# Fitting a minibinder to a DUF309 protein

How can a small helical protein cover aromatic rings while satisfying the charges and backbone groups between them? That is the problem posed by this site on a DUF309 domain-containing protein from an unclassified Mesorhizobium.

Target sequence: MTIALAEALGSDVFRWGIDLFNHGYYWEAHEAWEPLWHAAKRSTQHRLFFKGLILLAAAGVKIREGKRVAAVRHATKAAALFRQVVTMPSRLFETALGMTPAALAEYAEAAVTSRVVLPEPKPDQPEPVFDFILAPKFESV

Starting binder, 65 residues: NPEDEEQEKELLEELAALEKEAEKQGSPRAIFRMIDYIREAIEAGHFKYARRLIAILRDILERRQ

In silico complex, binder last:
Amino acid sequence: MTIALAEALGSDVFRWGIDLFNHGYYWEAHEAWEPLWHAAKRSTQHRLFFKGLILLAAAGVKIREGKRVAAVRHATKAAALFRQVVTMPSRLFETALGMTPAALAEYAEAAVTSRVVLPEPKPDQPEPVFDFILAPKFESV
Amino acid sequence: NPEDEEQEKELLEELAALEKEAEKQGSPRAIFRMIDYIREAIEAGHFKYARRLIAILRDILERRQ
């Protein structure tokens, strides 16, 4: 079943993926967001955005594994997709993420250069590897 | 409402204890951004959501000892 982007961004599933991502559960965040990506079949902007989130979560997995080249590749692709999300109102994303897709693109690229303190690889210990969080506003209830 | 004020106080105390543990562990900067976000949720009255986030945070900090 397809759903509108605003509905997806307001969903409990989306928020759960955010909470997982912010706490370093990147594989789980990737899995949580996949159904929303599939539900976006008819919307290019909707698909670009969720594909970007899935790739960003994959970059987090690669950072934790100490695989910098793969992490850079995934984060760069995510940033490129976020930059293509240009026709939707920015306040929709500010409410759902605490930032615009363009800002998220900048954070994604920064995370794989010199802004992230890379932990020693411990793939069985969830720990945030990004210096930022995704911070939905509370008024959406 | 007095129940909301009591919940807020209890949750802020739990969060403060977790913040001290995060400081002791030298936790990543994102953990402290999460703590700030949880505090905002508590102060905005979103107690169920804040409890969920606190539970996740506690699990992470306990795994690191």

The binder's helix 3 lies against a target helix bearing W16, D19 and H23, while its helix 2 follows a target loop through P128, I133 and F138. All structures and binding changes here are computed predictions, with nothing measured at the bench. Each variant alters the incumbent, the best binder so far, and its substitutions carry forward only if it improves on that design.

## The rim and the helix faces

Problem: Does the H46->S variant bind the target less well than the starting design?

Solution: No, it is predicted to bind about as well. In a binder loop, H46 rests against target F138, whereas serine only grazes F138 and E139. The ring seems dispensable, but with nothing gained, H46 stays.

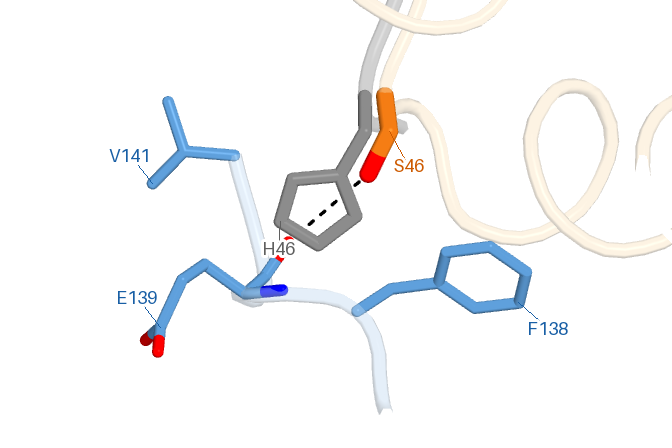
H46->S near target F138, E139 and V141, with the old side chain gray, the new one orange and target residues blue. Only one of the repeated predictions is pictured each time, with dashes for its possible hydrogen bonds; the text goes by what most predictions agree on, which may be fewer bonds.

Problem: Should we expect A30->I/A41->M/R64->Y to leave binding intact, or change it?

Solution: Change it, for the worse, in the prediction. On helix 2, A30 and A41 touch target P128 and F138 respectively, while R64 in the binder's tail pairs with target E127. The variant cannot be placed reliably, so crowding and a lost charge pair are only possible causes.

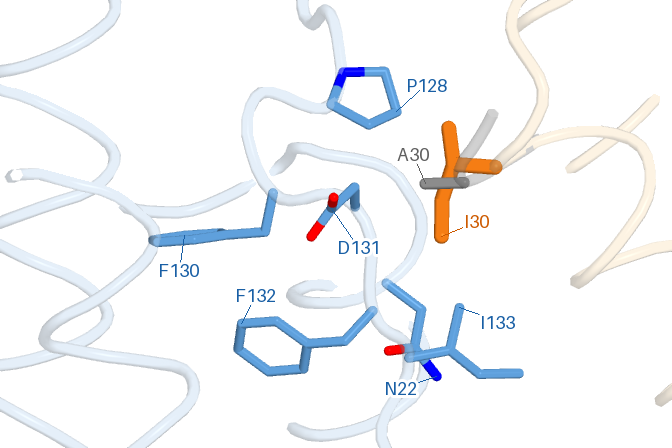
A30->I beside target P128, D131, F132 and I133.

Problem: Is I56->L a help, a hindrance, or neither?

Solution: A large help to predicted binding. On helix 3, I56 touches target W16 and H23; leucine keeps both and adds D19 and Y25. Branching farther from the backbone probably fits this surface better, and also suits a helix. Binder Y49 gains a hydrogen bond to target R15, and binder R52 a salt bridge to target D12. This variant becomes the incumbent.

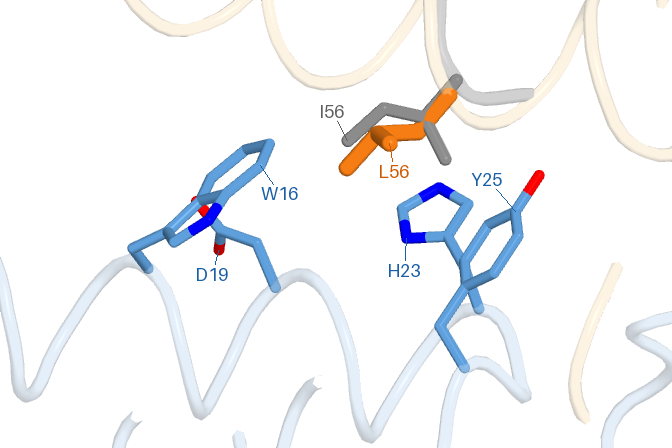
I56->L among target W16, D19, H23 and Y25.

## The binder's tail and the target's long loop

Problem: Does L57->I/D59->E/R64->K leave affinity intact?

Solution: No, predicted affinity drops sharply. On helix 3, position 57 still grazes target H23 and position 59 still hydrogen-bonds to target Y25. K64 keeps the salt bridge to target E127 but leaves Q125 and nears the like charge of K122. Binder R52 also loses target D12, and binder I60 loses target Y25. Repulsion and lost contacts may both contribute, though each substitution looks conservative.

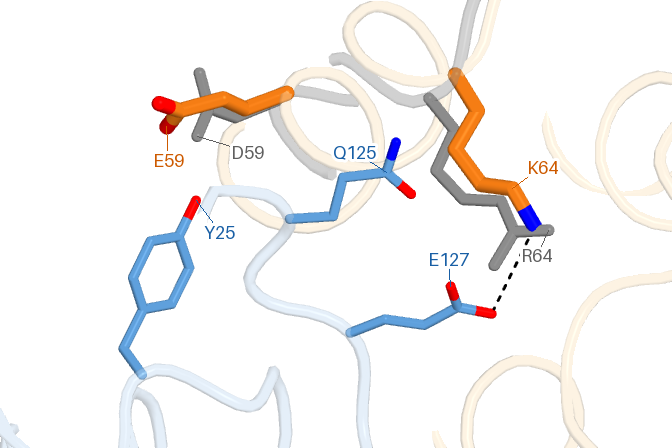
R64->K and D59->E with target Y25, Q125 and E127.

Problem: After E40->D/R63->M/R64->M, does the binder attach better than before?

Solution: No, it is predicted to attach far less well. In the incumbent, E40 on helix 2 touches target F138, R63 at the end of helix 3 meets target Q125 and P126, and R64 pairs with target E127. Shortening one side chain and removing two positive charges may loosen both ends of the interface, but the variant's placement is uncertain.

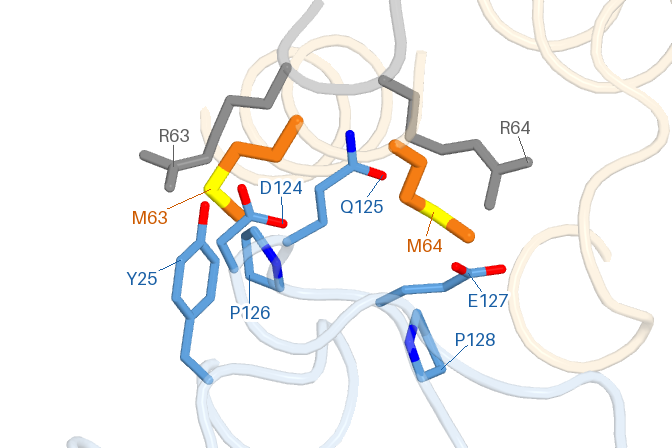
R63->M and R64->M, overlaid on the earlier design's pose, near target Q125, P126 and E127.

Problem: What's the binding verdict on R29->Y/A30->I/R64->H?

Solution: Unfavorable: much weaker modelled binding. On helix 2, position 29 skims target D131 either way, while I30 trades target P128 for D131, F132 and I133. H64 holds target E127 by a hydrogen bond instead of a salt bridge. Binder P28 and I31 lose their loop contacts as others form, suggesting that helix 2 sits differently.

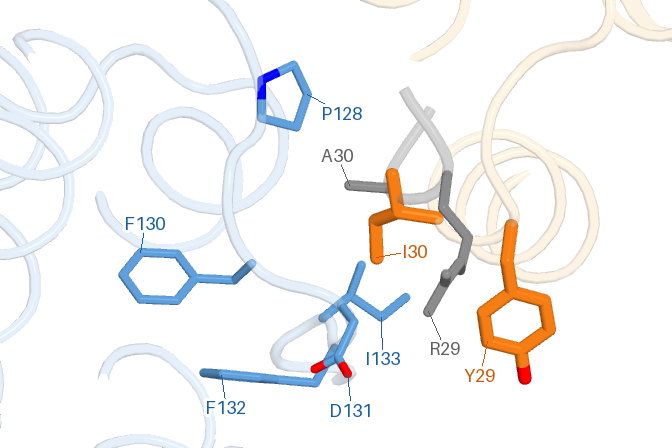
A30->I and R29->Y beside target P128, D131, F132 and I133.

## Around target F138 and H23

Problem: Does the A41->E variant bind less well than the incumbent?

Solution: Yes, far less well, by prediction. The methyl group of A41 sits against target F138. No dependable arrangement emerges for glutamate, which is plausibly too large and too costly to strip of water beside that ring.

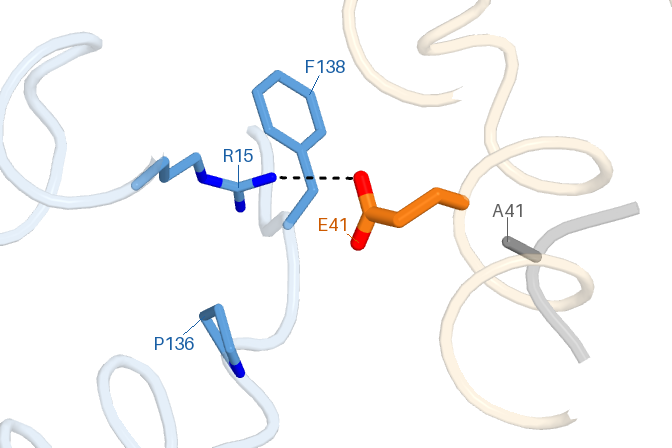
A41->E near target R15, P136 and F138.

Problem: Should we expect E6->R/M34->S/L57->I to preserve binding, or change it?

Solution: Change it, for the better, in the model. On helix 2, M34 lies against target N22, H23 and I133; serine concentrates on H23 and hydrogen-bonds to it. Binder I57 also settles against that histidine, while position 6 on helix 1 has no lasting target contact. A better fit around H23 is a reasonable explanation, though no substitution is isolated. All three carry forward.

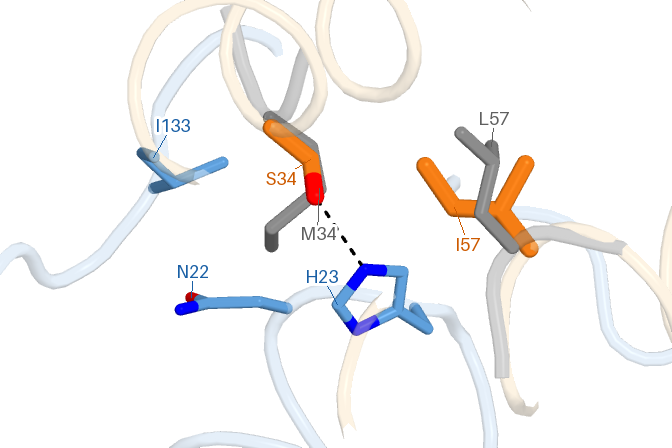
M34->S and L57->I with target N22, H23 and I133.

Problem: What of A41->F: help, hindrance, or neither?

Solution: A severe hindrance to predicted binding. Phenylalanine might seem a natural partner for target F138, which alanine touches, yet the variant finds no trustworthy position. Since both an acid and an aromatic ring fare badly here, limited room is the likeliest shared cause.

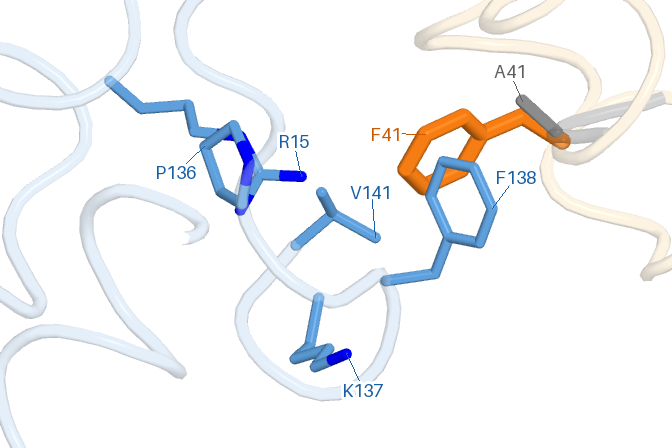
A41->F, overlaid on the earlier design's pose, near target R15, P136 and F138.

Problem: Does affinity stay intact with L56->F/R64->M?

Solution: No, computed affinity falls steeply. F56 keeps target W16, H23 and Y25 but loses D19, and uncharged M64 gives up the salt bridge to target E127. Binder S34 fits less closely against target H23, and binder H46 and Y49 lose target V141. The ring may prop the interface open, though its effect cannot be separated from the tail's.

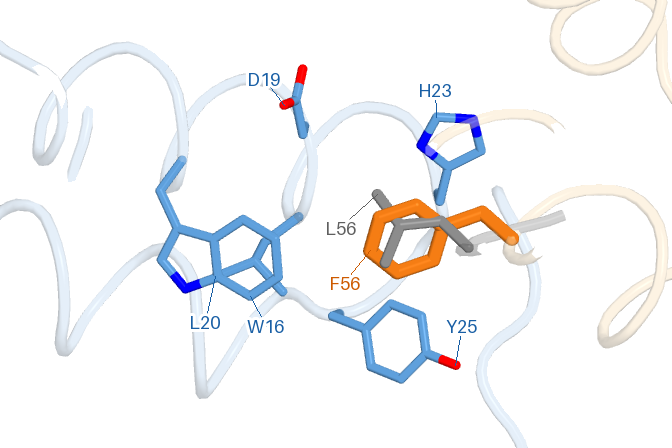
L56->F among target W16, D19, H23 and Y25.

Problem: Does the binder attach better after R33->Q?

Solution: No, predicted attachment is about as before. On helix 2, R33 hydrogen-bonds to the backbone of target D131 and leans on F132 and I133. Glutamine loses F132 but keeps that bond and adds another to the I133 backbone. Positive charge appears unnecessary here, although the incumbent keeps R33.

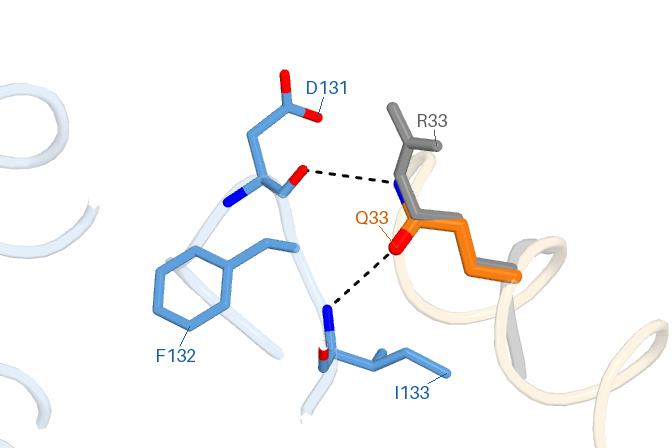
R33->Q beside target D131, F132 and I133.

Problem: What's the verdict on I38->T/I60->V?

Solution: Favorable: stronger predicted binding. Position 38 on helix 2 has no persistent target contact before or after. On helix 3, I60 reaches target H23, Y25 and P126, whereas valine keeps only H23, and binder I57 loses its hold on that histidine. The contacts do not explain the gain. Both substitutions join the incumbent.

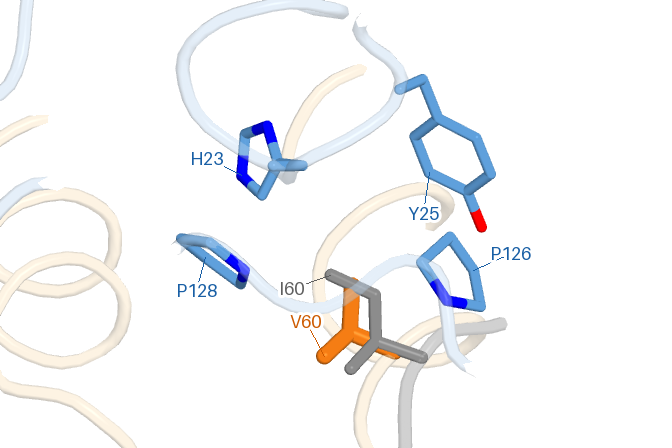
I60->V near target H23, Y25 and P126.

## Around target D19 and I133

Problem: Does the L56->R/R64->P variant bind less well than the incumbent?

Solution: Yes, it is predicted to bind much less well. R56 forms a salt bridge with target D19 but gives up W16. Binder Y49 loses its hydrogen bond to D19, and binder Y37 its bond to target R15. In the tail, proline replaces glancing contacts with a backbone hydrogen bond to target Q125. The new charge pair may come at the expense of a better existing network.

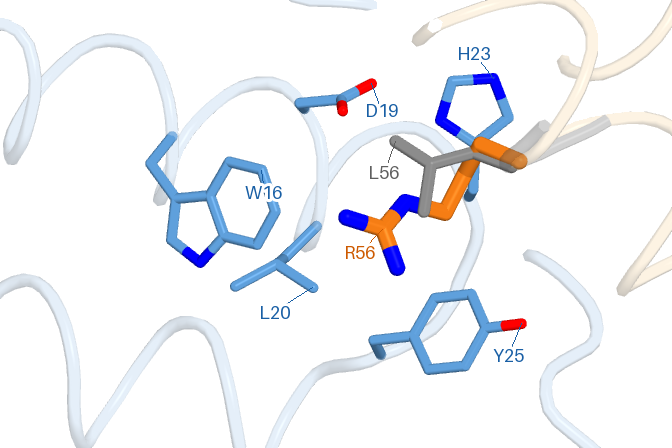
L56->R among target W16, D19, H23 and Y25.

Problem: Should L53->K/V60->A/R64->A leave binding as it is, or change it?

Solution: Change it, much for the worse, in the prediction. On helix 3, L53 covers target D19 and V60 meets target H23, while R64 only brushes the target loop. Lysine could in principle pair with D19, but no reliable complex emerges. A buried charge and reduced packing are possible causes.

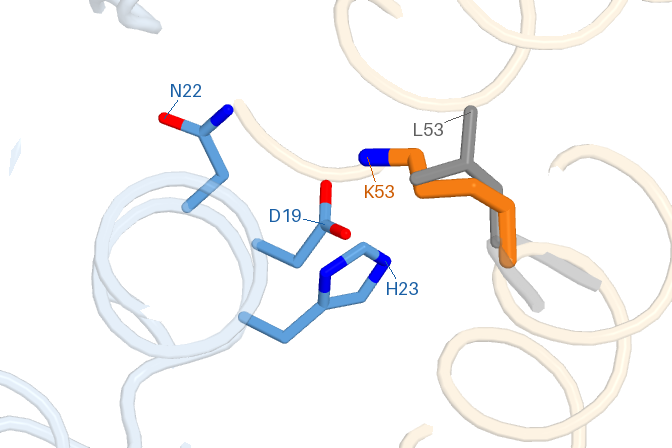
L53->K near target D19, N22 and H23.

Problem: Does R33->Y/Y37->M help binding, hinder it, or neither?

Solution: It greatly hinders modelled binding. On helix 2, Y37 spans target I133, A135, P136 and F138, hydrogen-bonding to R15 and the P136 backbone. Methionine has neither the ring nor the hydroxyl for this role. However, binder R33's bond to target D131 is also at stake, and the variant's geometry is too uncertain to assign blame.

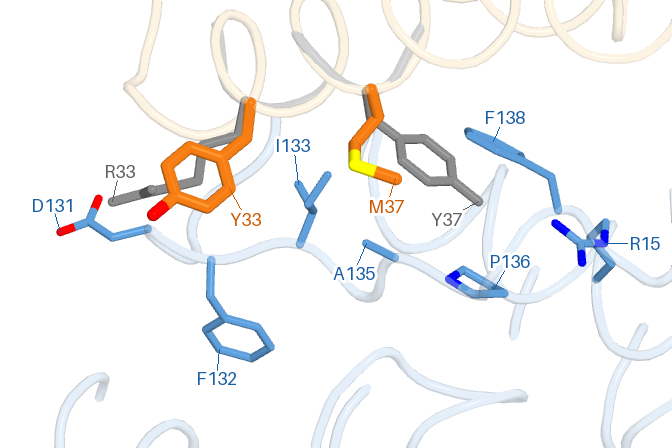
Y37->M and R33->Y, overlaid on the earlier design's pose, with target R15, D131, I133, P136 and F138.

Problem: Does R33->W/R52->W leave affinity intact?

Solution: No, predicted affinity drops. W33 lies along target D131, F132 and I133 without arginine's backbone hydrogen bond. On helix 3, W52 touches target W16 and L20 and hydrogen-bonds to D19, but forfeits the salt bridges to D12 and D19. Binder L56 also loses target W16. Added aromatic surface apparently cannot repay these losses.

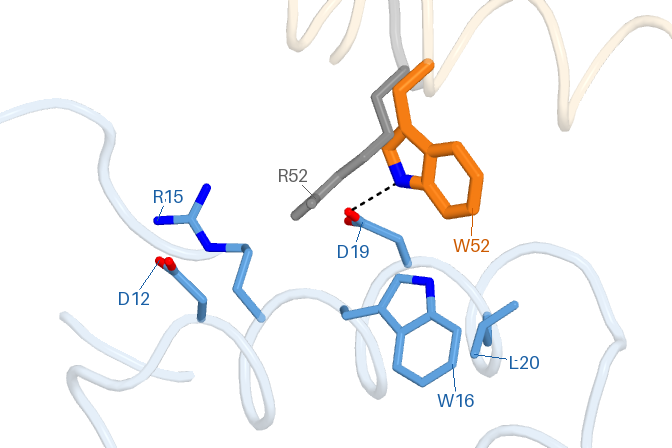
R52->W near target D12, W16, D19 and L20.

Problem: After R33->W/R64->Q, does the binder attach better than before?

Solution: No, about as before in the model, so the incumbent stays. W33 again lies on the loop without the bond to target D131, and binder Y37 loses target I133. Q64, like arginine, only skims target Q125 and E127. Tolerance of W33 here points to R52->W as the likelier cause of the previous loss.

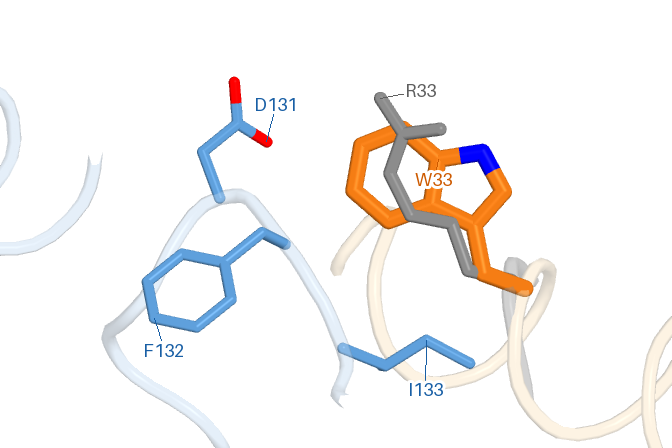
R33->W beside target D131, F132 and I133.

## The whole interface

The best design carries E6->R/M34->S/I38->T/I56->L/L57->I/I60->V. It is predicted to bind far better than the start, with a confidently modelled interface.

Final sequence: NPEDERQEKELLEELAALEKEAEKQGSPRAIFRSIDYTREAIEAGHFKYARRLIALIRDVLERRQ

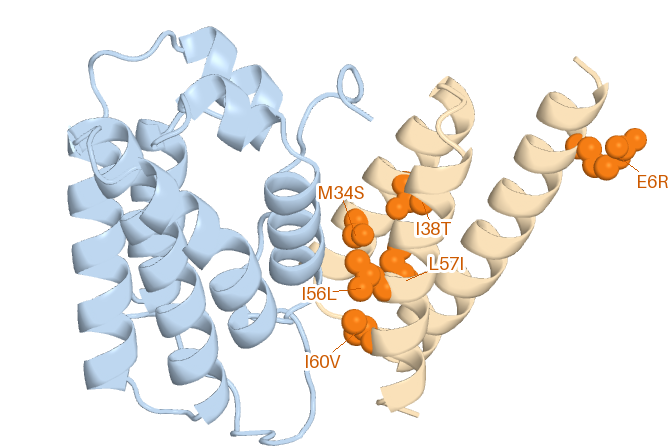
The final complex, with the target pale blue, the binder pale orange and side chains that differ from the start as orange spheres.

Against the target helix, the predictions favor leucine at binder position 56, spanning W16, D19, H23 and Y25; this is the only gain traced to a single substitution. They favor keeping binder R52 to pair with target D12 and D19, with Y49 and nonpolar L53 alongside it on helix 3. Around target H23, the preferred design has a small hydrogen-bonding serine at 34 and a compact valine at 60, though each arrives with other substitutions.

Along the target loop, the predictions favor tyrosine at binder position 37, offering both a ring and a hydroxyl, and a small alanine at 41. Binder positions 33 and 46 tolerate some change, as does 64 in the final design. The clearest thing to avoid is a large side chain at 41. Variants with several substitutions also argue, less directly, against positive charge at 53 or 56 and aromatic bulk at 52 or 56, even where a nearby target acid or ring seems to invite them.